The target is a DUF4145 domain-containing protein from Burkholderiales.

Target sequence: MREVLKKAVDPSDEVVESVKGGESIDIVNDEDDEEKLAREREFKKFTAAIGDEGDPTMLILRAHLFSESLLERYITFKFPRGDKVIENAALSFHQKLIIVDAFDELGDHIISSLRNLNKLRNQCAHQLDKRISDGDVLKVGSPLGTMFTRLRREANFDEIILLRSIINYICGYLTGHCHCYENSTSQKSGK

Starting minibinder: MSEEEELRILEDAVRRARRIARDFEDDSDDRDSRFVRYGVPFLVRLILEIARAEVRRRRRRRRR

Backbone model:
Amino acid sequence: MREVLKKAVDPSDEVVESVKGGESIDIVNDEDDEEKLAREREFKKFTAAIGDEGDPTMLILRAHLFSESLLERYITFKFPRGDKVIENAALSFHQKLIIVDAFDELGDHIISSLRNLNKLRNQCAHQLDKRISDGDVLKVGSPLGTMFTRLRREANFDEIILLRSIINYICGYLTGHCHCYENSTSQKSGK
Amino acid sequence: MSEEEELRILEDAVRRARRIARDFEDDSDDRDSRFVRYGVPFLVRLILEIARAEVRRRRRRRRR
């Protein structure tokens, strides 16, 4: 069993200065520079889409758009003509989610959370004065189980931080799935 | 001083980020490469960004 001290070794001055300068920290073992750069490129796409949005309704709308693009990305790579499916079938978010779920490669926790995100976004589209409640955030995050409990604890009653944490986790998970499939030996283009 | 306070904020953020990464590794949750390589790092990035934003906010107050 890995039993690291509850309080990890204090960060060196070098680590703190690099974080001050905008760098992240190295938490993934045995990772080369190419893999780190790939993750950085994906994170920049995510950050550009989500921004530093402070309004919960805008966060939900942006997270829904970005996650939908990831579902489309997944479909594009999983089907030989997935780009034609996306272009021609006019699929809804719900339909894309059903198709992605049918490959049985994502956890039920992620699928359920995405389903609830879609329901919440649809409520926002139909109710111009909709305010995002703690219950709404709970519905999107609670399918994540123990992950949600930890995110909730770390957010320390800041519901915007909690919502952003849920979004970062779900979008990171989806991004990782898309990246792994894109790097597989599977023939996407039929070349 | 206020510089020492800024460094403490960043130190605390790094400790929180490392704790979160360790806690997720120790859970029975999915530990596959997708979770470890993207989901957890996206969370870590958020923690560090919040801390940097706090430091920037305190610098603006000092200059006023």

All structures and binding effects described here are computed predictions, and none has been measured.

## A21L and R37K

Together, A21L and R37K are predicted to weaken binding. In the parent, A21 on the first helix rests against target I27, and R37 on the second lies along target V28. The mutant cannot be placed reliably, so its contacts are unknown and neither change can be singled out.

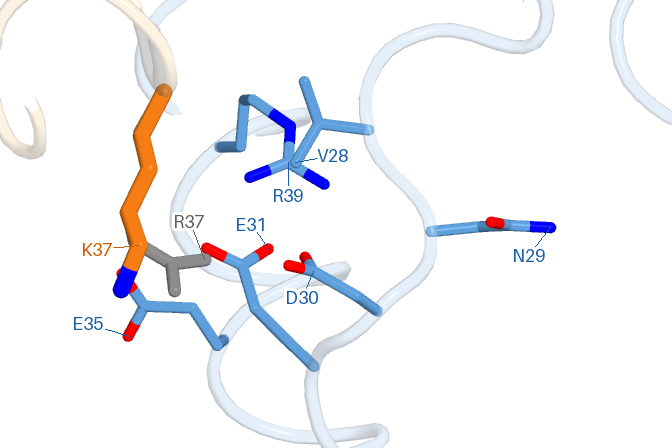
R37K near target V28, D30 and E35, with the old side chain gray, the new one orange and target residues blue. These views use one predicted model apiece and draw its polar contacts as dashes; some don't hold up in repeat predictions, and the text doesn't count them.

## L10E

L10E is predicted to be harmful. The parent's leucine sits against target V16 and K20, while the mutant's binding position is uncertain. Glutamate could in principle pair with the lysine, but losing nonpolar cover over the valine probably matters more.

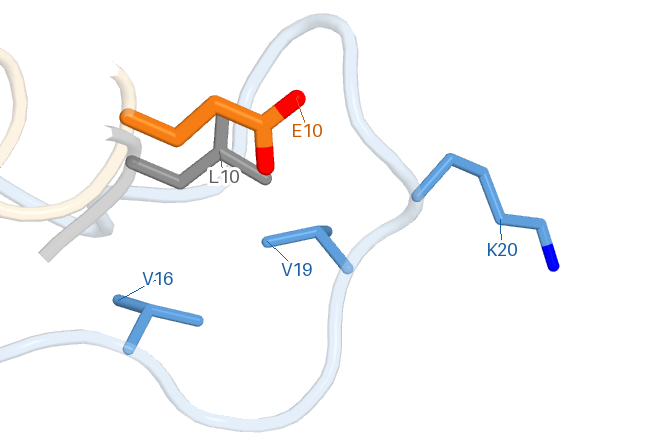
L10E beside target V16, V19 and K20.

## R34S, G39Y and R52N

Combining R34S, G39Y and R52N is predicted to weaken binding greatly. Binder R34 touches target C180, R52 hydrogen-bonds to the backbone of target V19 and E23, and G39 just grazes target N168, Y169, G172 and Y173. No dependable complex emerges. Shortening the arginines could cost their contacts, and tyrosine may not fit where glycine sits.

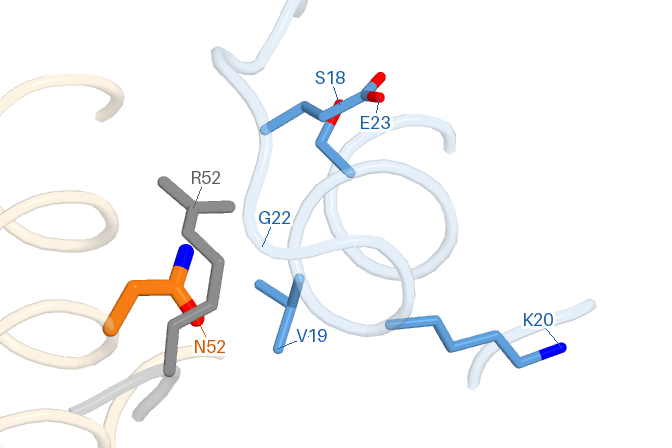
R52N near target V19, G22 and E23.

## V36F and L48Q

The mutant carrying V36F and L48Q is predicted to bind more weakly. F36 reaches target V4, where valine had no consistent partner. Q48 hydrogen-bonds to the backbone of target E23 and I25 but gives up leucine's contact with target V19. The new bonds may not repay that loss, though the phenylalanine could also be responsible.

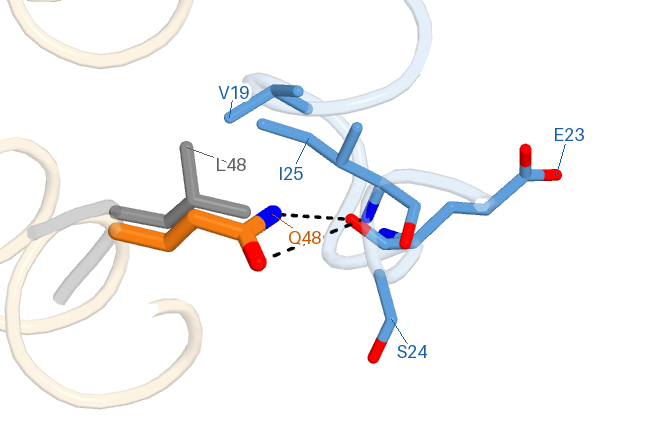
L48Q among target V19, E23, S24 and I25.

## L46R

On its own, L46R is predicted to be very harmful. Binder L46 lies against target R164, S165 and N168, and the mutant has no trustworthy placement. Arginine probably brings a positive charge too close to R164, in a space that suits an uncharged, hydrophobic group.

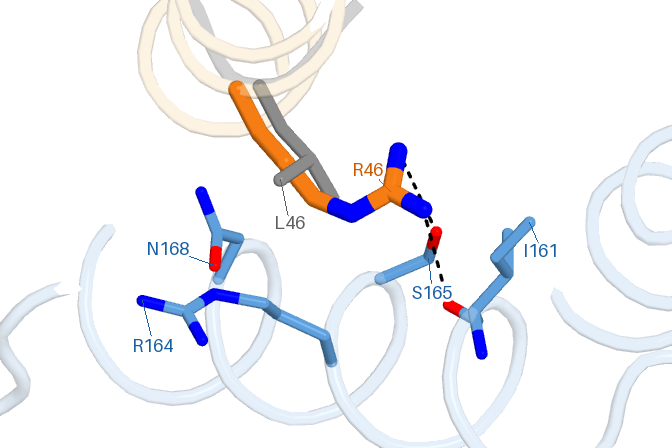
L46R with target I161, R164, S165 and N168.

## R34D, V40S and L46V

A large loss of binding is predicted for R34D, V40S and L46V together. The parent uses these positions to touch target C180, I27 and the R164–N168 stretch, respectively. Each replacement is shorter or more polar and could erode packing, but without a reliable complex the cause stays open.

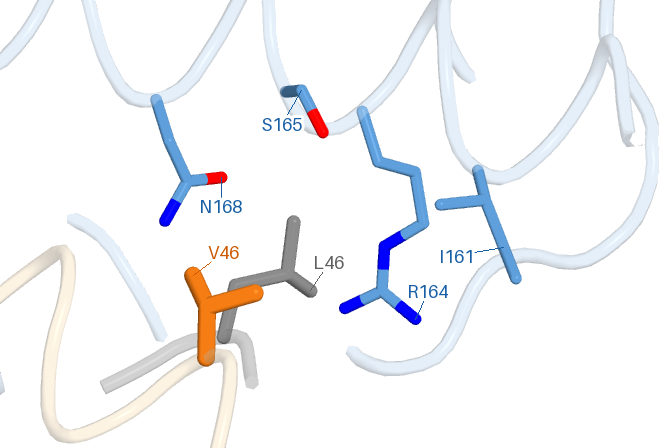
L46V, laid onto the parent's pose, near target R164, S165 and N168.

## R16Y, F24I and Y38H

R16Y, F24I and Y38H are jointly predicted to weaken binding sharply. In the parent, R16 forms a salt bridge with target E154, F24 covers target M147 and R150, and Y38 spans target R39, E42, G172, T175, G176 and H179. The mutant's position is unresolved. Losing the charge pair or either six-membered ring could contribute.

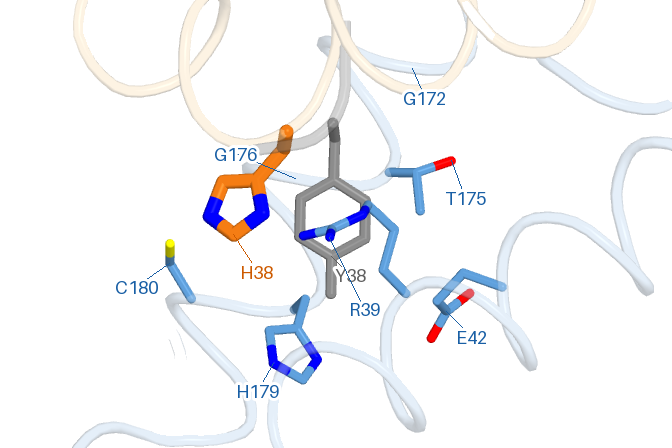
Y38H, laid onto the parent's pose, near target R39, E42, T175 and H179.

## F42D and R45Y

The pair F42D and R45Y is predicted to be highly harmful. Binder F42 nestles among target F43, F46, N168, C171, G172 and T175, while R45 pairs with target E40 and hydrogen-bonds to target S24. The mutant finds no convincing placement. Burying aspartate in an aromatic pocket is a likely cost, although the changes are not separated.

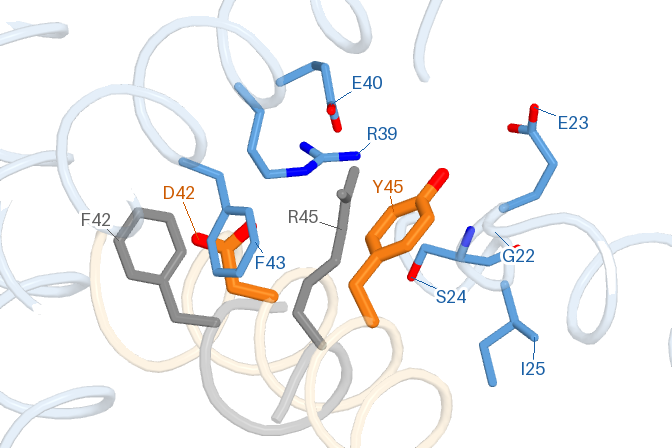
F42D and R45Y, laid onto the parent's pose, near target S24, E40 and F43.

## Y38W and P41W

Y38W with P41W is predicted to strengthen binding. W38 keeps most of tyrosine's neighbors, reaches target A38 and hydrogen-bonds to target E35. W41 retains proline's contact with target R39 and trades target I27 for V28, E40 and F43. The larger rings plausibly fill this surface better, and removing proline may steady the helix. This mutant becomes the parent.

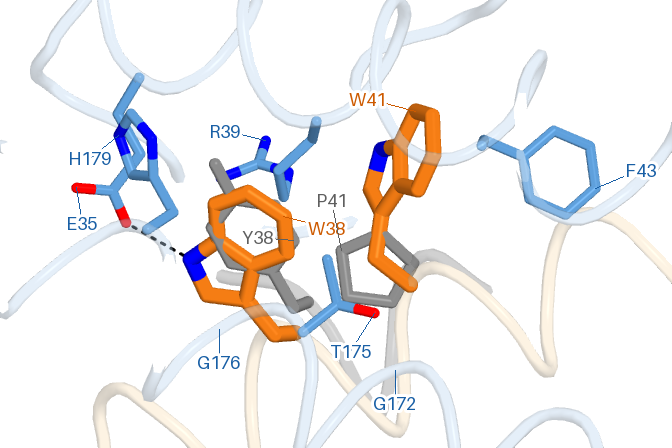
Y38W and P41W with target E35, R39, F43, T175 and H179.

## E11R

E11R is predicted to be helpful. The parent's glutamate only brushes target V16, and in the starting design it lay near the like-charged target D13. Arginine forms a salt bridge with D13, hydrogen-bonds to the backbone of target P11 and lies along P11 and V16. Matching this acidic loop's edge with a positive charge probably explains the gain, and R11 is carried forward.

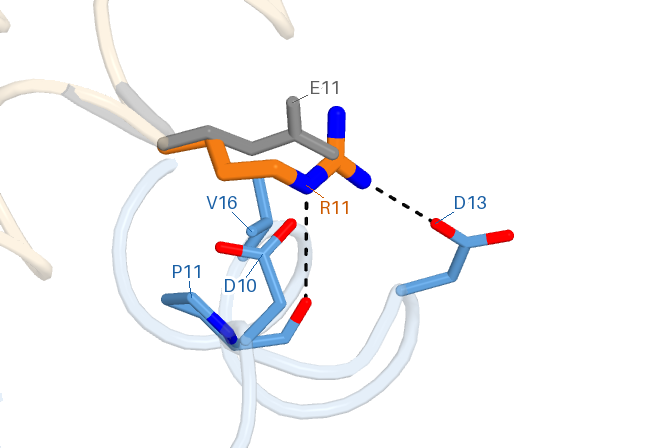
E11R beside target D10, P11, D13 and V16.

## F35G, L43V and R45N

As a set, F35G, L43V and R45N are predicted to be harmless, with no clear gain. G35 loses the ring's packing against target Y173, G176, H177 and C180. V43 keeps target L151 and exchanges S165 for N168 and Y169. N45 gives up the salt bridge to target E40 but hydrogen-bonds to target S24. Gains and losses may cancel, and the parent stays.

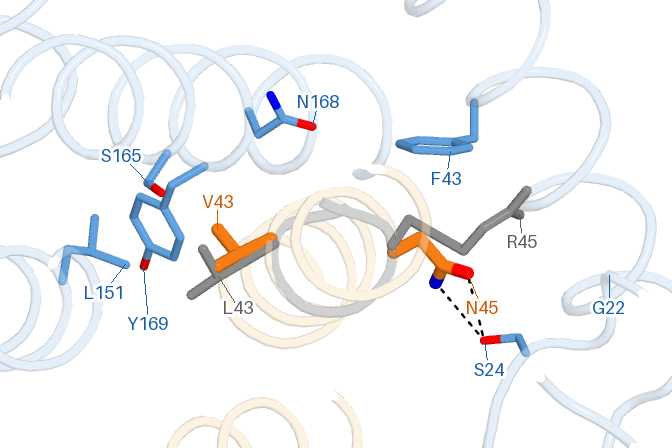
L43V and R45N with target S24, F43, L151, N168 and Y169.

## V36L and L46M

Binding is predicted to weaken with V36L and L46M. L36 adds target Y169 to valine's contact with Y173, and M46 keeps leucine's partners, target R164, S165 and N168. Binder I50 loses target I161, but the contacts offer no clear explanation.

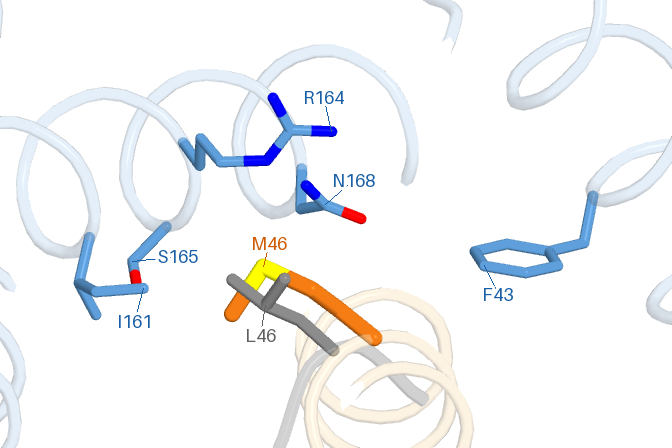
L46M near target I161, R164, S165 and N168.

## A21V, V36A and L43V

The combination of A21V, V36A and L43V is predicted to be helpful. V21 still meets target I27, A36 still meets target Y173, and V43 again touches target L151, N168 and Y169. Binder D23 gains a salt bridge with target R153. The helices may settle more snugly, but no change earns individual credit. This mutant is the new parent.

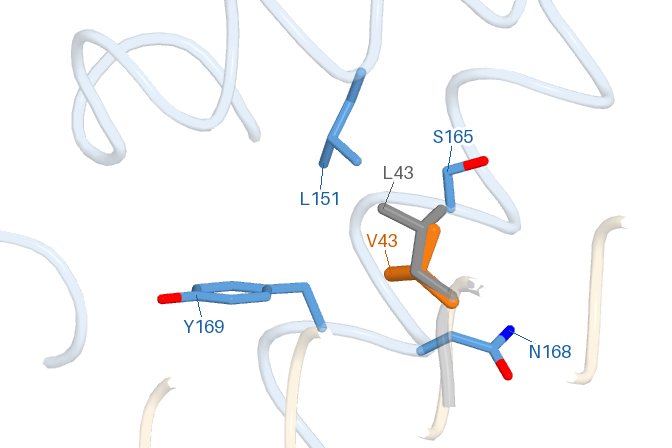
L43V among target L151, S165, N168 and Y169.

## R15V and G39F

R15V plus G39F is predicted to weaken binding severely. V15 touches target P11 but loses arginine's salt bridge to target D10. F39 presses against target Y169, G172 and Y173, while binder F35 and A36 lose Y173. The ring may wedge the helices apart, consistent with the earlier mutant containing G39Y, though neither is tested alone.

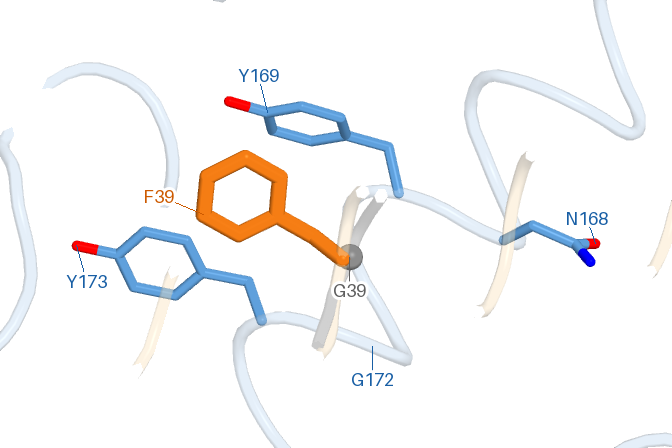
G39F against target N168, Y169, G172 and Y173.

## F35Y

F35Y is predicted to leave binding about the same. Tyrosine keeps target Y173, H177 and C180 and loses G176. Its hydroxyl finds no hydrogen-bond partner on the target and seems to add little, so the parent keeps F35.

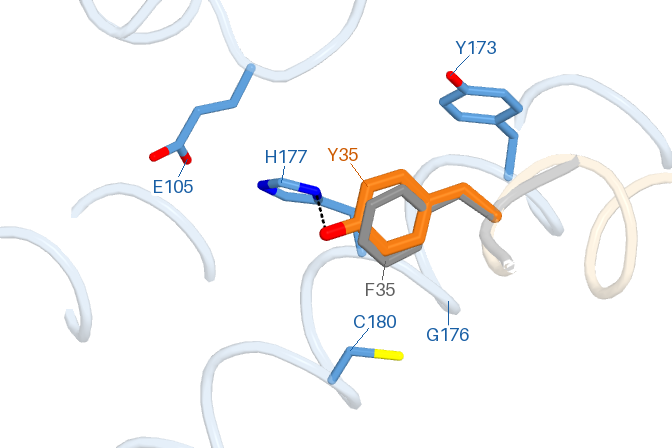
F35Y beside target Y173, G176, H177 and C180.

## W41Q

No real difference in binding is predicted for W41Q. Glutamine gives up target E40 and F43, keeps R39, touches I27 and hydrogen-bonds to the backbone of I25. Polar contact apparently can substitute for the large ring here. The parent retains W41.

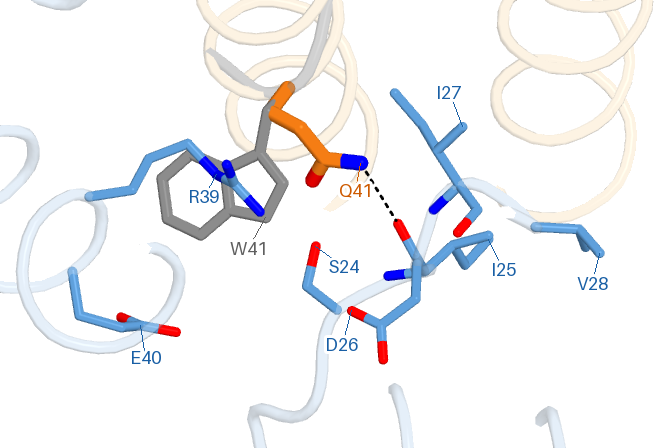
W41Q near target I25, I27, R39 and E40.

## L46F

L46F is predicted to be harmless but no improvement. Phenylalanine keeps target R164, S165 and N168 and also reaches I161. The site seems to have room for a larger hydrophobic group without rewarding it, and L46 stays.

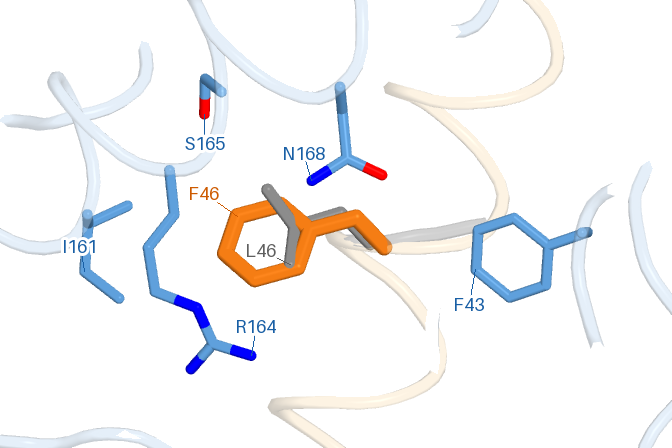
L46F with target I161, R164, S165 and N168.

## A36Q

With A36Q, predicted binding is essentially unchanged. Glutamine touches target Y173 just as alanine does, suggesting that this position does not require a small side chain. The parent keeps A36.

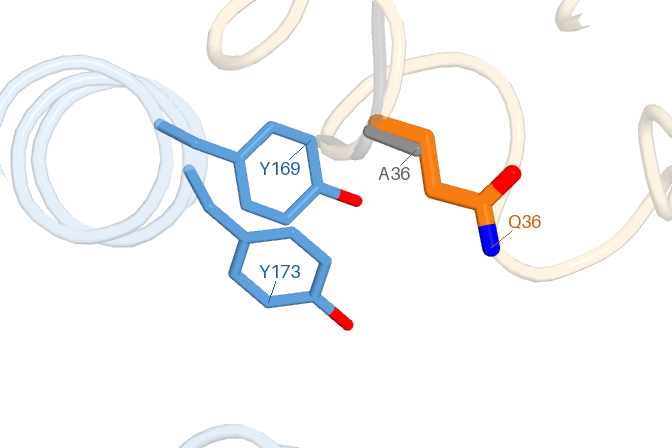
A36Q near target Y169 and Y173.

## What the predictions favor

The best design carries E11R, A21V, V36A, Y38W, P41W and L43V. It is predicted to bind far more strongly than the starting design, with a confidently modelled interface.

Final sequence: MSEEEELRILRDAVRRARRIVRDFEDDSDDRDSRFARWGVWFVVRLILEIARAEVRRRRRRRRR

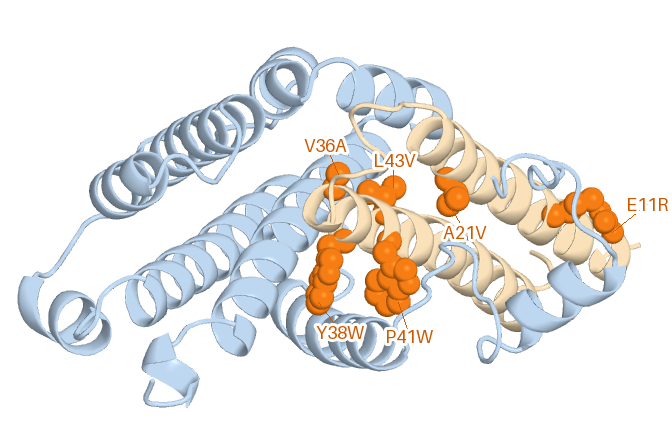
The final complex, with the target pale blue, the binder pale orange and side chains that differ from the start as orange spheres.

The predictions favor a largely hydrophobic second helix on the binder. F42 fills the pocket at target F43 and F46, W38 spreads from target E35 to H179, and V43 meets target L151 and Y169. Position 46 takes leucine or phenylalanine beside target R164. Position 39 is safest as glycine, and L48 covers target V19, though the evidence for both comes from combined changes.

On the first helix, the predictions favor leucine at 10 and arginine at 11, facing target D13. Binder R15 pairs with target D10 and R19 with target E154, while binder D23 and D27 meet target R153 and R150. Positions 35, 36 and 41 allow some variety: phenylalanine or tyrosine, alanine or glutamine, and tryptophan or glutamine, respectively.

The clearest things to avoid are glutamate at binder position 10 and arginine at 46. Aspartate at 42, aromatic rings at 39 and glutamine at 48 are also suspect, although each appears only alongside other changes.